# Candidate swaps in a nanobody against a DUF503 domain-containing protein

The target was a bacterial DUF503 domain-containing protein, and the chain below may be a single domain of it. The binder was a nanobody of 119 residues, numbered sequentially along the chain rather than by an antibody scheme. Its three binding loops are called CDR1, CDR2 and CDR3. Every structure and every ranking in this section was computed; none was measured in an experiment.

Target sequence: MKLGTLRIVLQIPQSRSLKTKRQVVKSLKDKLKNRFNISVAEVDDNDLWQRATLGVAIVANEQVFIDQVLESVENYIASNPEVIIVDCEKAFY

Starting nanobody sequence: QVQLVESGGGLVQPGGSLRLSCAASGFTVIDNFMYWVRQAPGKGPEWLSHMYGKAGIIKYTDSVKGRFTISRDNAKNTLYLQMNSLKPDDTAVYYCVALLRGNRGRLYWGQGTQVTVSS

In silico complex, binder last:
């Protein structure tokens, strides 16, 4: 059993309120859960208008598979027009 | 040692064009997150554009879409920003910024290049 995690800090440059930031983050989390078999949550910066920190976790039998999924998650987030990745940390357990 | 060196800034009239370059060393631009960020006097930083990974994923902020084009030359390990239809509001210091994978989110900033748009 292997565990992989991804901690991603996002800047949301067009957000002008906490409400707008939360809508962007919720939409992104919903899209991620729909596309990937992962756990995802906002884990820091919850009160900031233009910044959000997402935590992602995945459990599988092989690290190579976990790494491939986490890379796909990164690419998917990087393609989202509303967010900019400004920090990205991947770990395996 | 990670180093980013911007060049190509200068004085230009409204409607003009400039091409910024960012020569990178100590890492490869194709494998990492690369950004153009600008900071006008008295304002916070504005993240204009990025290019990510081998797939070359590109994004722009709304204020520059259609006017600015990010590109890279992987053989020269260099990032570019082609800036067209420049406006006085584009006056700022422009920075090349890198986020290296596996470096705990540490951002590396160049020294910046001044762009001034004025008649």
């Amino acid at each position: 059993m292997k565990l992989g995690t991804l901690r991603i800090v996002l800047q949301i440059p067009q957000s002008r309120s906490l409400k707008t930031k939360r809508q962007v983050v919720k939409s992104l989390k919903d899209k991620l859960k729909n596309r990937f078999n992962i756990s995802v949550a906002e884990v820091d910066d919850n009160d900031l208008w233009q910044r959000a920190t997402l935590g992602v976790a995945i459990v599988a039998n092989e690290q190579v598979f976990i790494d491939q999924v986490l890379e796909s998650v990164e690419n998917y987030i990087a393609s989202n027009p509303e967010v900019i990745i400004v920090d990205c940390e991947k770990a395996f357990y | 040692q990670v180093q980013l060196v911007e060049s190509g800034g200068g004085l230009v009239q409204p409607g003009g064009s400039l091409r910024l370059s960012c020569a990178a060393s100590g890492f490869t631009v194709i494998d990492n997150f690369m950004y153009w960020v600008r900071q006008a006097p008295g304002k916070g930083p504005e993240w204009l554009s990025h290019m990510y990974g081998k797939a070359g994923i590109i994004k722009y902020t709304d204020s520059v879409k259609g006017r600015f084009t990010i590109s890279r030359d992987n053989a020269k390990n260099t990032l570019y920003l082609q800036m067209n239809s420049l406006k006085p509001d584009d006056t700022a210091v422009y920075y090349c910024v890198a986020l290296l994978r596996g470096n705990r989110g540490r951002l590396y900033w160049g020294q910046g290049t001044q762009v001034t748009v004025s008649s």

The starting design had no trustworthy placement on the target: the model did not settle on one way for the nanobody to sit. No contact could therefore be assigned to any of its residues. This design was the first parent sequence, and each candidate was compared with the parent sequence of its time.

## 1. Phe33 to Ile

The first candidate carried one swap in CDR1, Phe33 to Ile, and it ranked worse than the parent sequence. The swap exchanged a flat aromatic ring for a smaller, branched aliphatic side chain, so the position stayed greasy but lost its aromatic character. Neither version was placed reliably on the target, so contacts cannot explain the drop. Phe33 was kept.

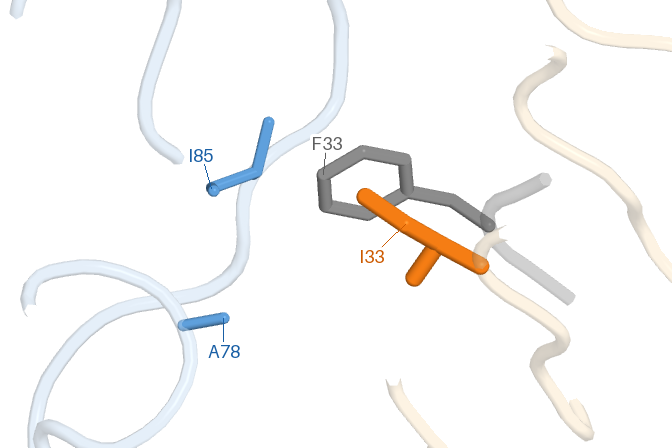
Close-up of the binder's Phe33 to Ile swap, with the old side chain in gray, the new one in orange and the target's Ala78 and Ile85 in blue. The close-ups each come from a single predicted structure, whose polar contacts are dashed; the text follows the consensus of the predictions, so the two can differ.

## 2. Leu107 to Tyr

The next swap, Leu107 to Tyr, lay near the end of CDR3. The candidate is predicted to weaken binding relative to the parent sequence. Tyrosine is larger than leucine and adds a hydroxyl group to a position that had been purely hydrophobic. With no dependable pose before or after, the contacts give no reason for the result. Leu107 stayed.

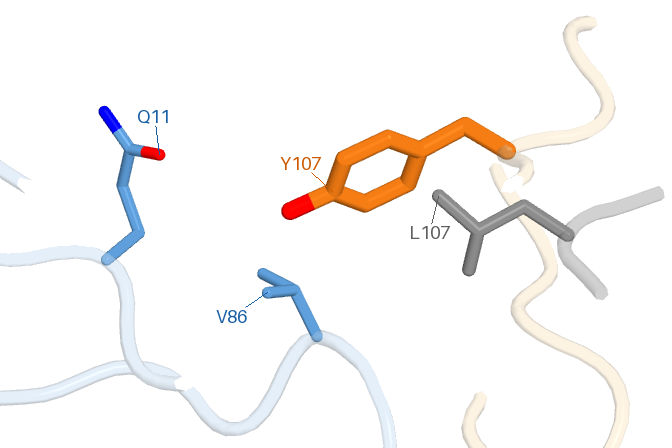
Close-up of the binder's Leu107 to Tyr swap, with the target's Gln11 and Val86.

## 3. Tyr35 to Pro

In CDR1, Tyr35 to Pro left predicted binding about unchanged. Proline removes both the aromatic ring and the hydroxyl group, and it restricts the backbone, so this was a considerable chemical change. Because neither model showed a reliable interface, the near-tie says little about what Tyr35 does when the nanobody is well placed. The parent sequence was retained.

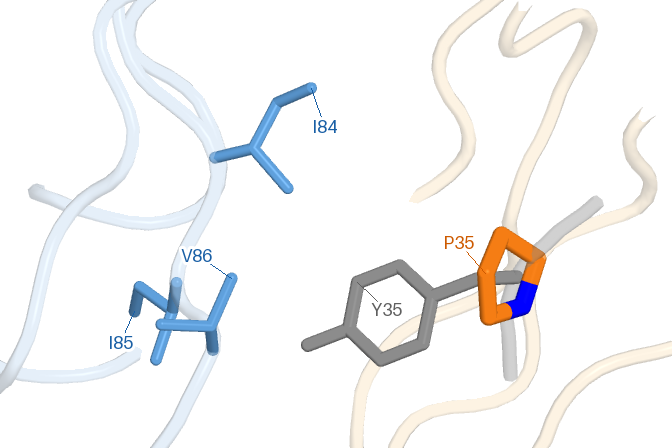
Close-up of the binder's Tyr35 to Pro swap, with the target's Ile84, Ile85 and Val86.

## 4. Gly105 to Leu

Gly105 to Leu, in CDR3, ranked worse than the parent sequence. Glycine has no side chain and allows the backbone unusual freedom; leucine brings bulk and narrows that freedom. Either property could matter in a long loop, but no steady pose was available to show which, if either, did. Gly105 was kept.

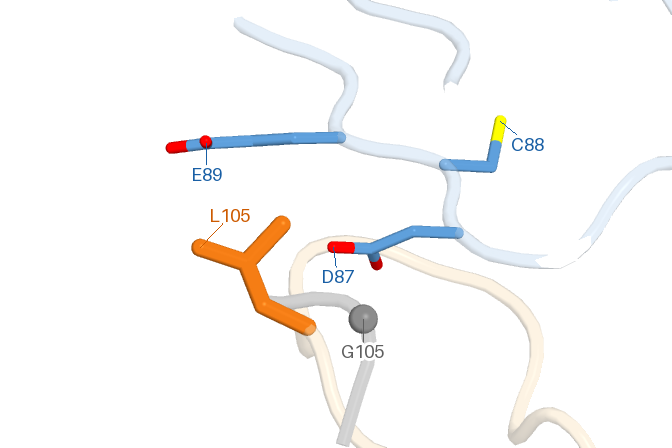
Close-up of the binder's Gly105 to Leu swap, with the target's Asp87, Cys88 and Glu89.

## 5. Lys59 to Met

Lys59 to Met, at the end of CDR2, is predicted to boost binding, and the candidate became the new parent sequence. The lysine had no assignable contact in the starting design. The methionine had one: it rested against the target's Ser79 and Pro81, where a helix gives way to a loop. A likely reason is that an uncharged, flexible side chain suits this surface better than a charged one, since methionine can lie against proline without giving up water around a charge.

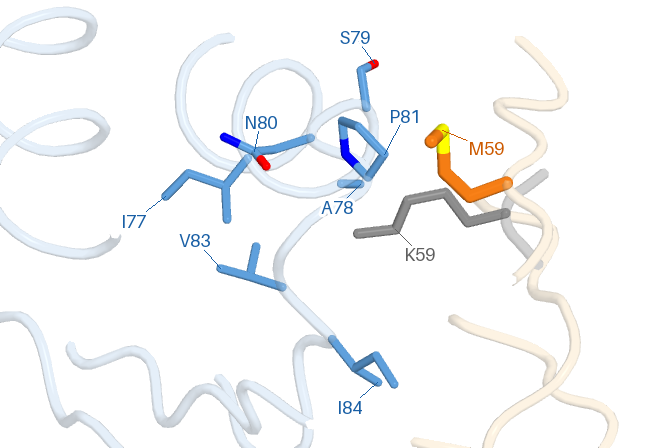
Close-up of the binder's Lys59 to Met swap, with the target's Ala78, Ser79, Asn80, Pro81 and nearby residues.

## 6. Phe33 to Leu, Tyr35 to Ser, Ile57 to Ser and Met59 to Tyr

This candidate combined four swaps: Phe33 to Leu and Tyr35 to Ser in CDR1, and Ile57 to Ser and Met59 to Tyr in CDR2. Predicted binding was sharply reduced, and the parent sequence stood.

In the parent sequence, Phe33 lay against the target's Ile85. Tyr35 covered Ile84 and hydrogen-bonded to the backbone of Ile85, while Ile57 nestled against Asn75, Ala78 and Ser79. Met59 sat on Ser79 and Pro81. After the swaps, none of these contacts could be assigned with confidence. Two hydrophobic or aromatic side chains had become small, polar serines, which probably cost much of the greasy contact surface. The four changes came together, however, so the loss cannot be pinned on any one of them.

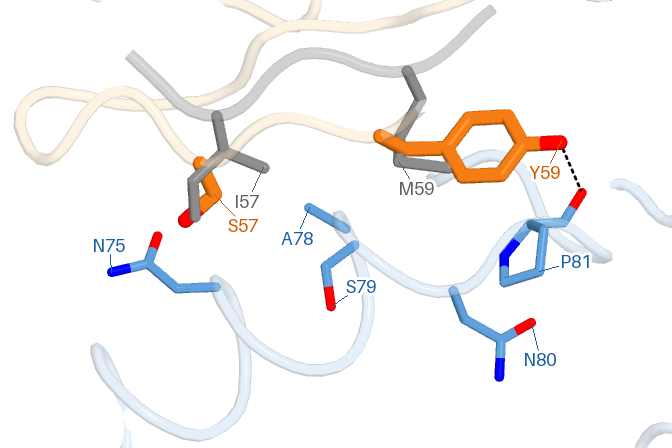
Close-up of the binder's Met59 to Tyr and Ile57 to Ser swaps, with the target's Asn75, Ala78, Ser79, Asn80 and Pro81.

## 7. Gly102 to Tyr, Arg104 to Asn, Arg106 to Pro and Leu107 to Met

Four swaps again arrived together, all in CDR3: Gly102 to Tyr, Arg104 to Asn, Arg106 to Pro and Leu107 to Met. The modelled interface improved, and this candidate became the parent sequence.

Gly102 had made no steady contact with the target. Tyr102 hydrogen-bonded to Glu74, lay against Glu74, Cys88, Glu89 and Lys90, and formed a backbone-to-backbone hydrogen bond with Cys88. Met107 made firmer contact with Val86 than Leu107 had. On the other side of the ledger, Arg104 had formed a salt bridge with Glu89, and Asn104 only grazed that residue. Position 106 had no steady contact in either version. The new tyrosine contacts are the most visible gain, but this candidate alone could not show how much each swap contributed.

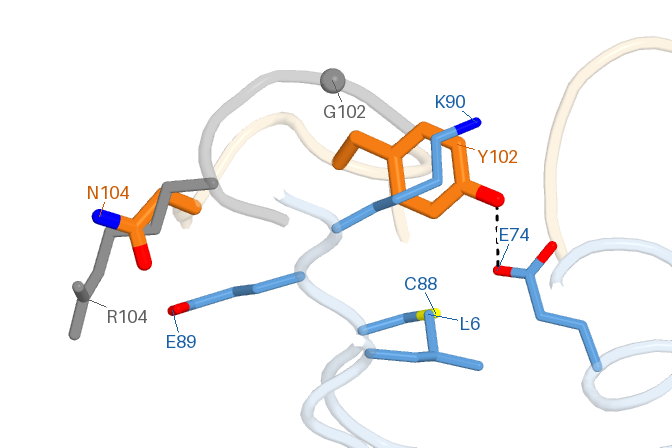
Close-up of the binder's Gly102 to Tyr and Arg104 to Asn swaps, with the target's Leu6, Glu74, Cys88, Glu89 and Lys90.

## 8. Met59 to Lys

Met59 to Lys restored the original CDR2 residue within the improved sequence. The candidate ranked worse, and Met59 was retained.

The contacts alone might have suggested otherwise. Met59 touched Ser79 and Pro81, whereas Lys59 hydrogen-bonded to the backbone of Ala78, Asn80 and Val83 and lay against Ser79 and Asn80. A close approach between two positive charges, the binder's Arg101 and the target's Lys90, also disappeared. One plausible reading is that the hydrogen bonds did not repay the cost of stripping water from the lysine's charge, while the contact with Pro81 was lost. This agrees with the earlier change in the opposite direction.

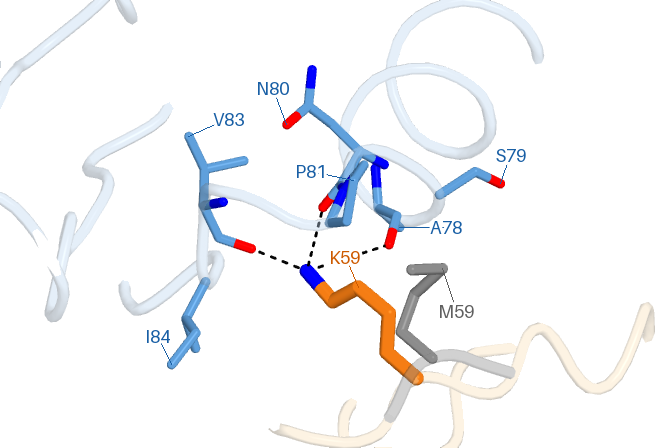
Close-up of the binder's Met59 to Lys swap, with the target's Ala78, Ser79, Asn80, Pro81 and nearby residues.

## 9. Phe33 to Tyr

With Phe33 to Tyr in CDR1, the candidate ranked about level with the parent sequence, which was kept. Phe33 had rested on Ile85. Tyr33 kept that contact, added a hydrogen bond to Glu74 and also lay against it. Elsewhere, the binder's Tyr52 gained a hydrogen bond to Asn75. These additions brought no clear predicted benefit, perhaps because Glu74 was already engaged by Arg101 and Tyr102.

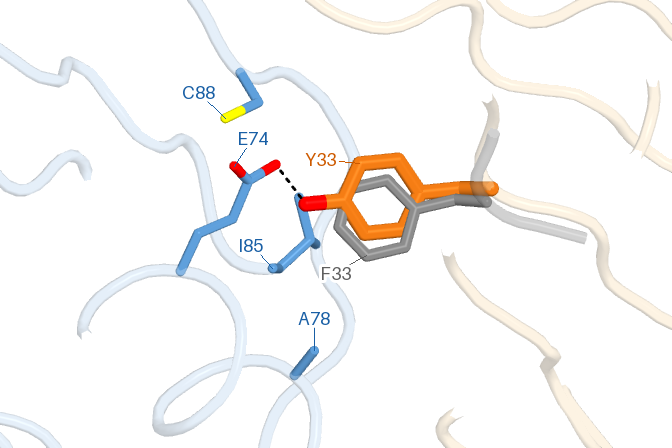
Close-up of the binder's Phe33 to Tyr swap, with the target's Glu74, Ala78, Ile85 and Cys88.

## 10. Phe33 to Ile, Gly53 to Lys, Arg101 to Ser and Tyr102 to Arg

Here one swap fell in CDR1 (Phe33 to Ile), one in CDR2 (Gly53 to Lys) and two in CDR3 (Arg101 to Ser and Tyr102 to Arg). The combination is predicted to diminish binding severely, and the parent sequence was unchanged.

Before the swaps, Phe33 touched Ile85, Arg101 held a salt bridge with Glu74, and Tyr102 made its broad set of contacts from Glu74 to Lys90. Gly53 had no steady contact. Afterwards the model no longer supported a definite pose. Replacing Tyr102 with arginine also put a positive charge where the parent sequence had lain against the target's Lys90, which may have been unfavorable. The individual effects cannot be separated here.

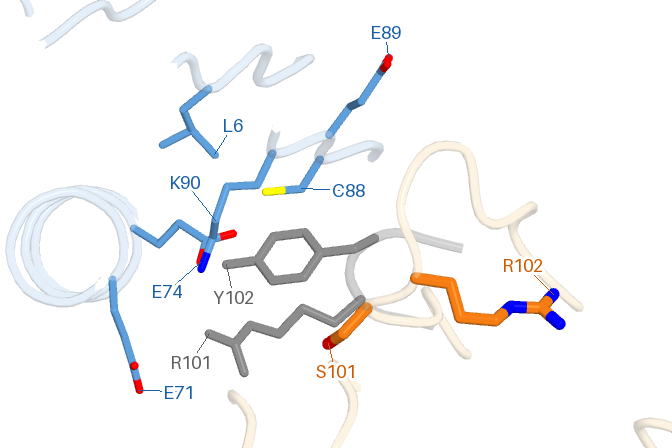
Close-up of the binder's Tyr102 to Arg and Arg101 to Ser swaps, with the target's Glu71, Glu74, Cys88, Glu89, Lys90 and Leu6.

## 11. Tyr102 to Met

Tyr102 to Met, a single swap in CDR3, ranked far worse than the parent sequence. Tyr102 had combined a hydrogen bond to Glu74 with contacts along Cys88, Glu89 and Lys90, plus the backbone pairing with Cys88. With methionine, no reliable pose remained. Methionine offers bulk and flexibility but neither an aromatic ring nor a hydroxyl group, and that difference probably mattered. Tyr102 was kept.

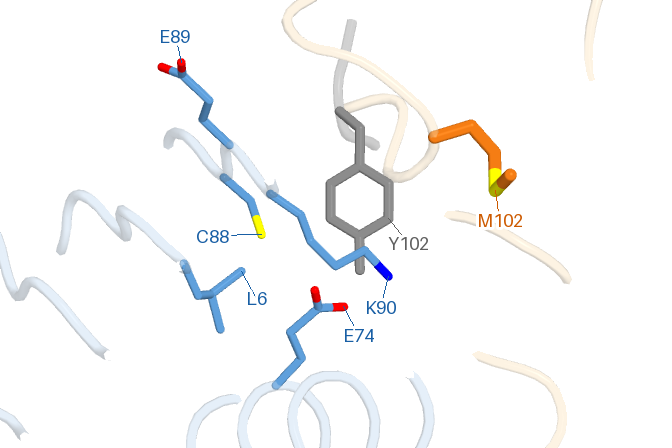
Close-up of the binder's Tyr102 to Met swap, with the target's Leu6, Glu74, Cys88, Glu89 and Lys90.

## 12. Tyr102 to Gly

Tyr102 to Gly returned this one position to its starting residue while leaving the other CDR3 swaps in place. Predicted binding was reduced, though less drastically than with methionine. Gly102 made only slight contact with Cys88; the tyrosine's other contacts were gone. The comparison isolates position 102 and supports a real share for Tyr102 in the predicted gain of the earlier four-swap candidate. Why glycine fared better than methionine is not clear from the contacts. The parent sequence stood.

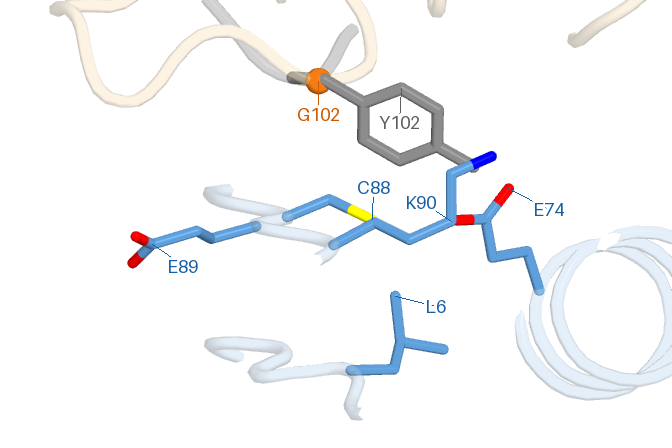
Close-up of the binder's Tyr102 to Gly swap, with the target's Leu6, Glu74, Cys88, Glu89 and Lys90.

## 13. Arg101 to Ser

Next came Arg101 to Ser, also in CDR3, and the modelled interface deteriorated badly. Arg101 had formed a salt bridge with Glu74, despite lying close to the like charge of Lys90. Serine is short and uncharged, so it cannot replace that salt bridge, and no dependable pose survived. The loss of charge pairing is the likeliest reason. Arg101 remained.

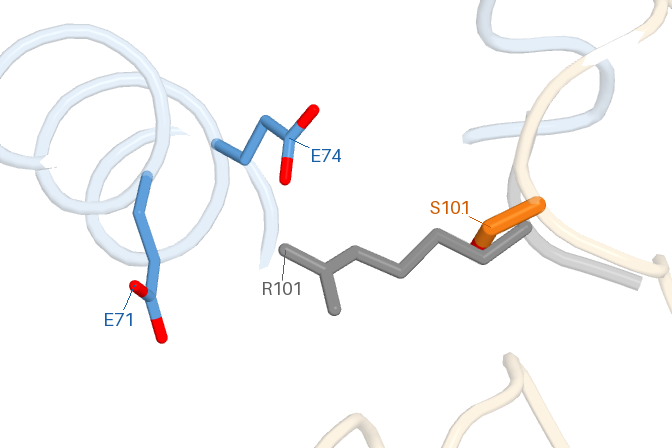
Close-up of the binder's Arg101 to Ser swap, with the target's Glu71 and Glu74.

## 14. Tyr35 to Val

Tyr35 to Val, in CDR1, is predicted to weaken binding greatly, so the parent sequence was retained. Tyr35 had lain against Ile84 and hydrogen-bonded to the backbone of Ile85. Valine is hydrophobic but smaller, and its side chain cannot form a hydrogen bond; the confident placement vanished with the swap. The earlier proline result was a near-tie, but it was obtained before any reliable pose existed, so the two are not directly comparable.

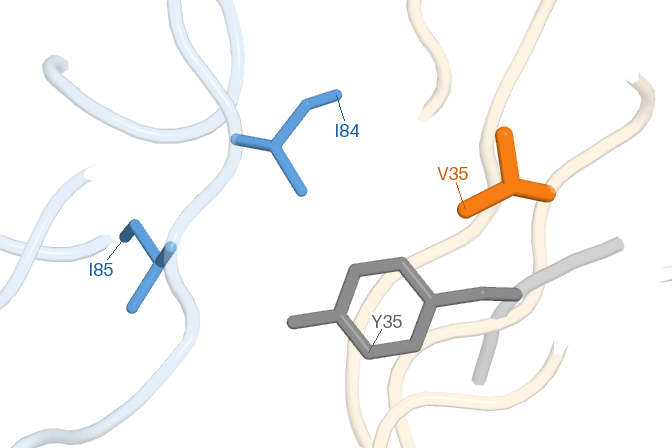
Close-up of the binder's Tyr35 to Val swap, with the target's Ile84 and Ile85.

## 15. Leu99 to Ile

The CDR3 swap Leu99 to Ile ranked worse. Leu99 had touched Ile85, Val86 and Asp87, whereas Ile99 kept only the contact with Val86. The two side chains are equally hydrophobic in broad terms and have the same number of atoms, so the difference probably lies in their shape. Leu99 was kept.

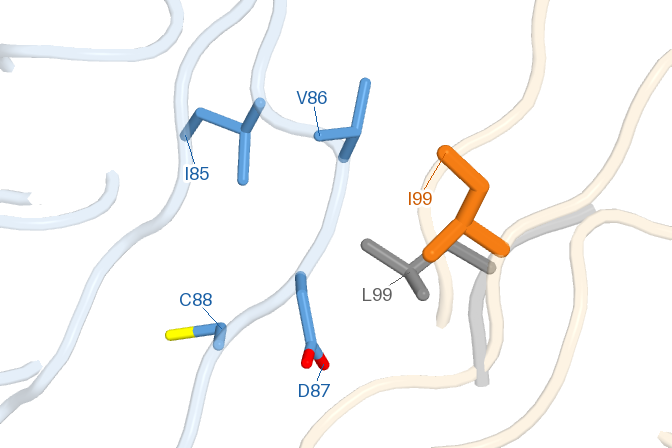
Close-up of the binder's Leu99 to Ile swap, with the target's Ile85, Val86, Asp87 and Cys88.

## 16. Phe33 to Ala

Phe33 to Ala trimmed the CDR1 side chain to a single methyl group. The candidate ranked far better than the parent sequence and replaced it.

Phe33 had rested on Ile85, and Ala33 made no steady contact of its own. Instead, the binder's Tyr52, in CDR2, came to lie against Ile85, and the close approach between Arg101 and the target's Lys90 was no longer present. The smaller residue may have made room for Tyr52 to take over the greasy contact, though the size of the predicted gain exceeds what these few changes plainly explain.

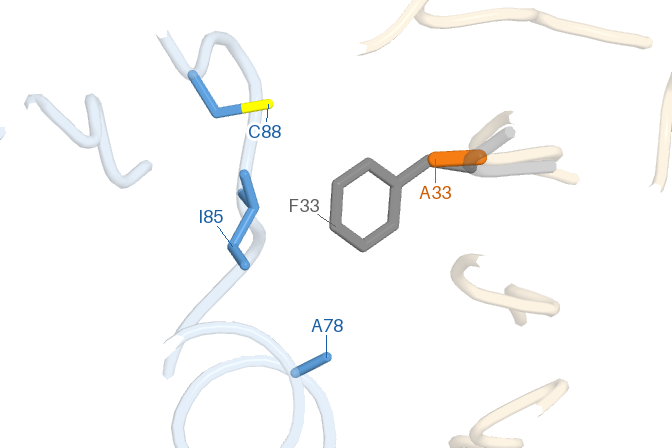
Close-up of the binder's Phe33 to Ala swap, with the target's Ala78, Ile85 and Cys88.

## The final design and what this target wants

The last candidate was the overall best, and it ranked far better than the starting design, with a confidently predicted interface. It carried Ala33, Met59, Tyr102, Asn104, Pro106 and Met107.

Final nanobody sequence: QVQLVESGGGLVQPGGSLRLSCAASGFTVIDNAMYWVRQAPGKGPEWLSHMYGKAGIIMYTDSVKGRFTISRDNAKNTLYLQMNSLKPDDTAVYYCVALLRYNNGPMYWGQGTQVTVSS

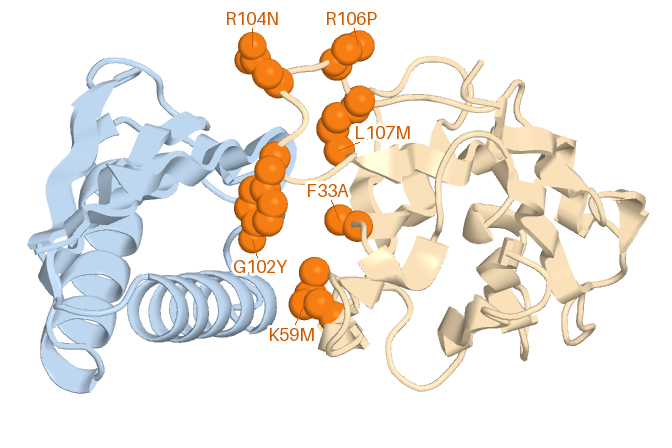
The whole final complex, with the target in pale blue, the binder in pale orange and the side chains that differ from the start as orange spheres.

The predictions favor a binder that covers the target's strand from Ile84 to Lys90 together with the neighboring helix around Glu74 to Ser79. Glu74 called for a positive charge and hydrogen-bonding partners. Arg101 supplied the charge, and its loss was severe even as a single swap. Position 102 favored tyrosine, which joined Glu74 to the strand; methionine and glycine both ranked worse there, and arginine failed only as part of a combination.

The greasy stretch at Ile84 to Val86 favored well-shaped hydrophobic and aromatic side chains: Tyr35, Leu99 and, in the final model, Trp47 and Tyr52. Once a pose was established, Tyr35 did not tolerate valine. Met107 also touched Val86, but its benefit was never isolated. At position 33, alanine was favored over phenylalanine, tyrosine brought no clear change, and isoleucine ranked worse in the unplaced starting design.

Near Ser79 and Pro81, position 59 favored uncharged methionine over lysine in both directions of the swap. Ile57 filled the adjoining surface at Asn75, Ala78 and Ser79, although its replacement by serine was tried only alongside other changes. The predictions thus advise against removing the charge at 101, shrinking the aromatic residues at 35 and 102, or placing a lysine at 59, and they show that more contacts did not always mean a better rank.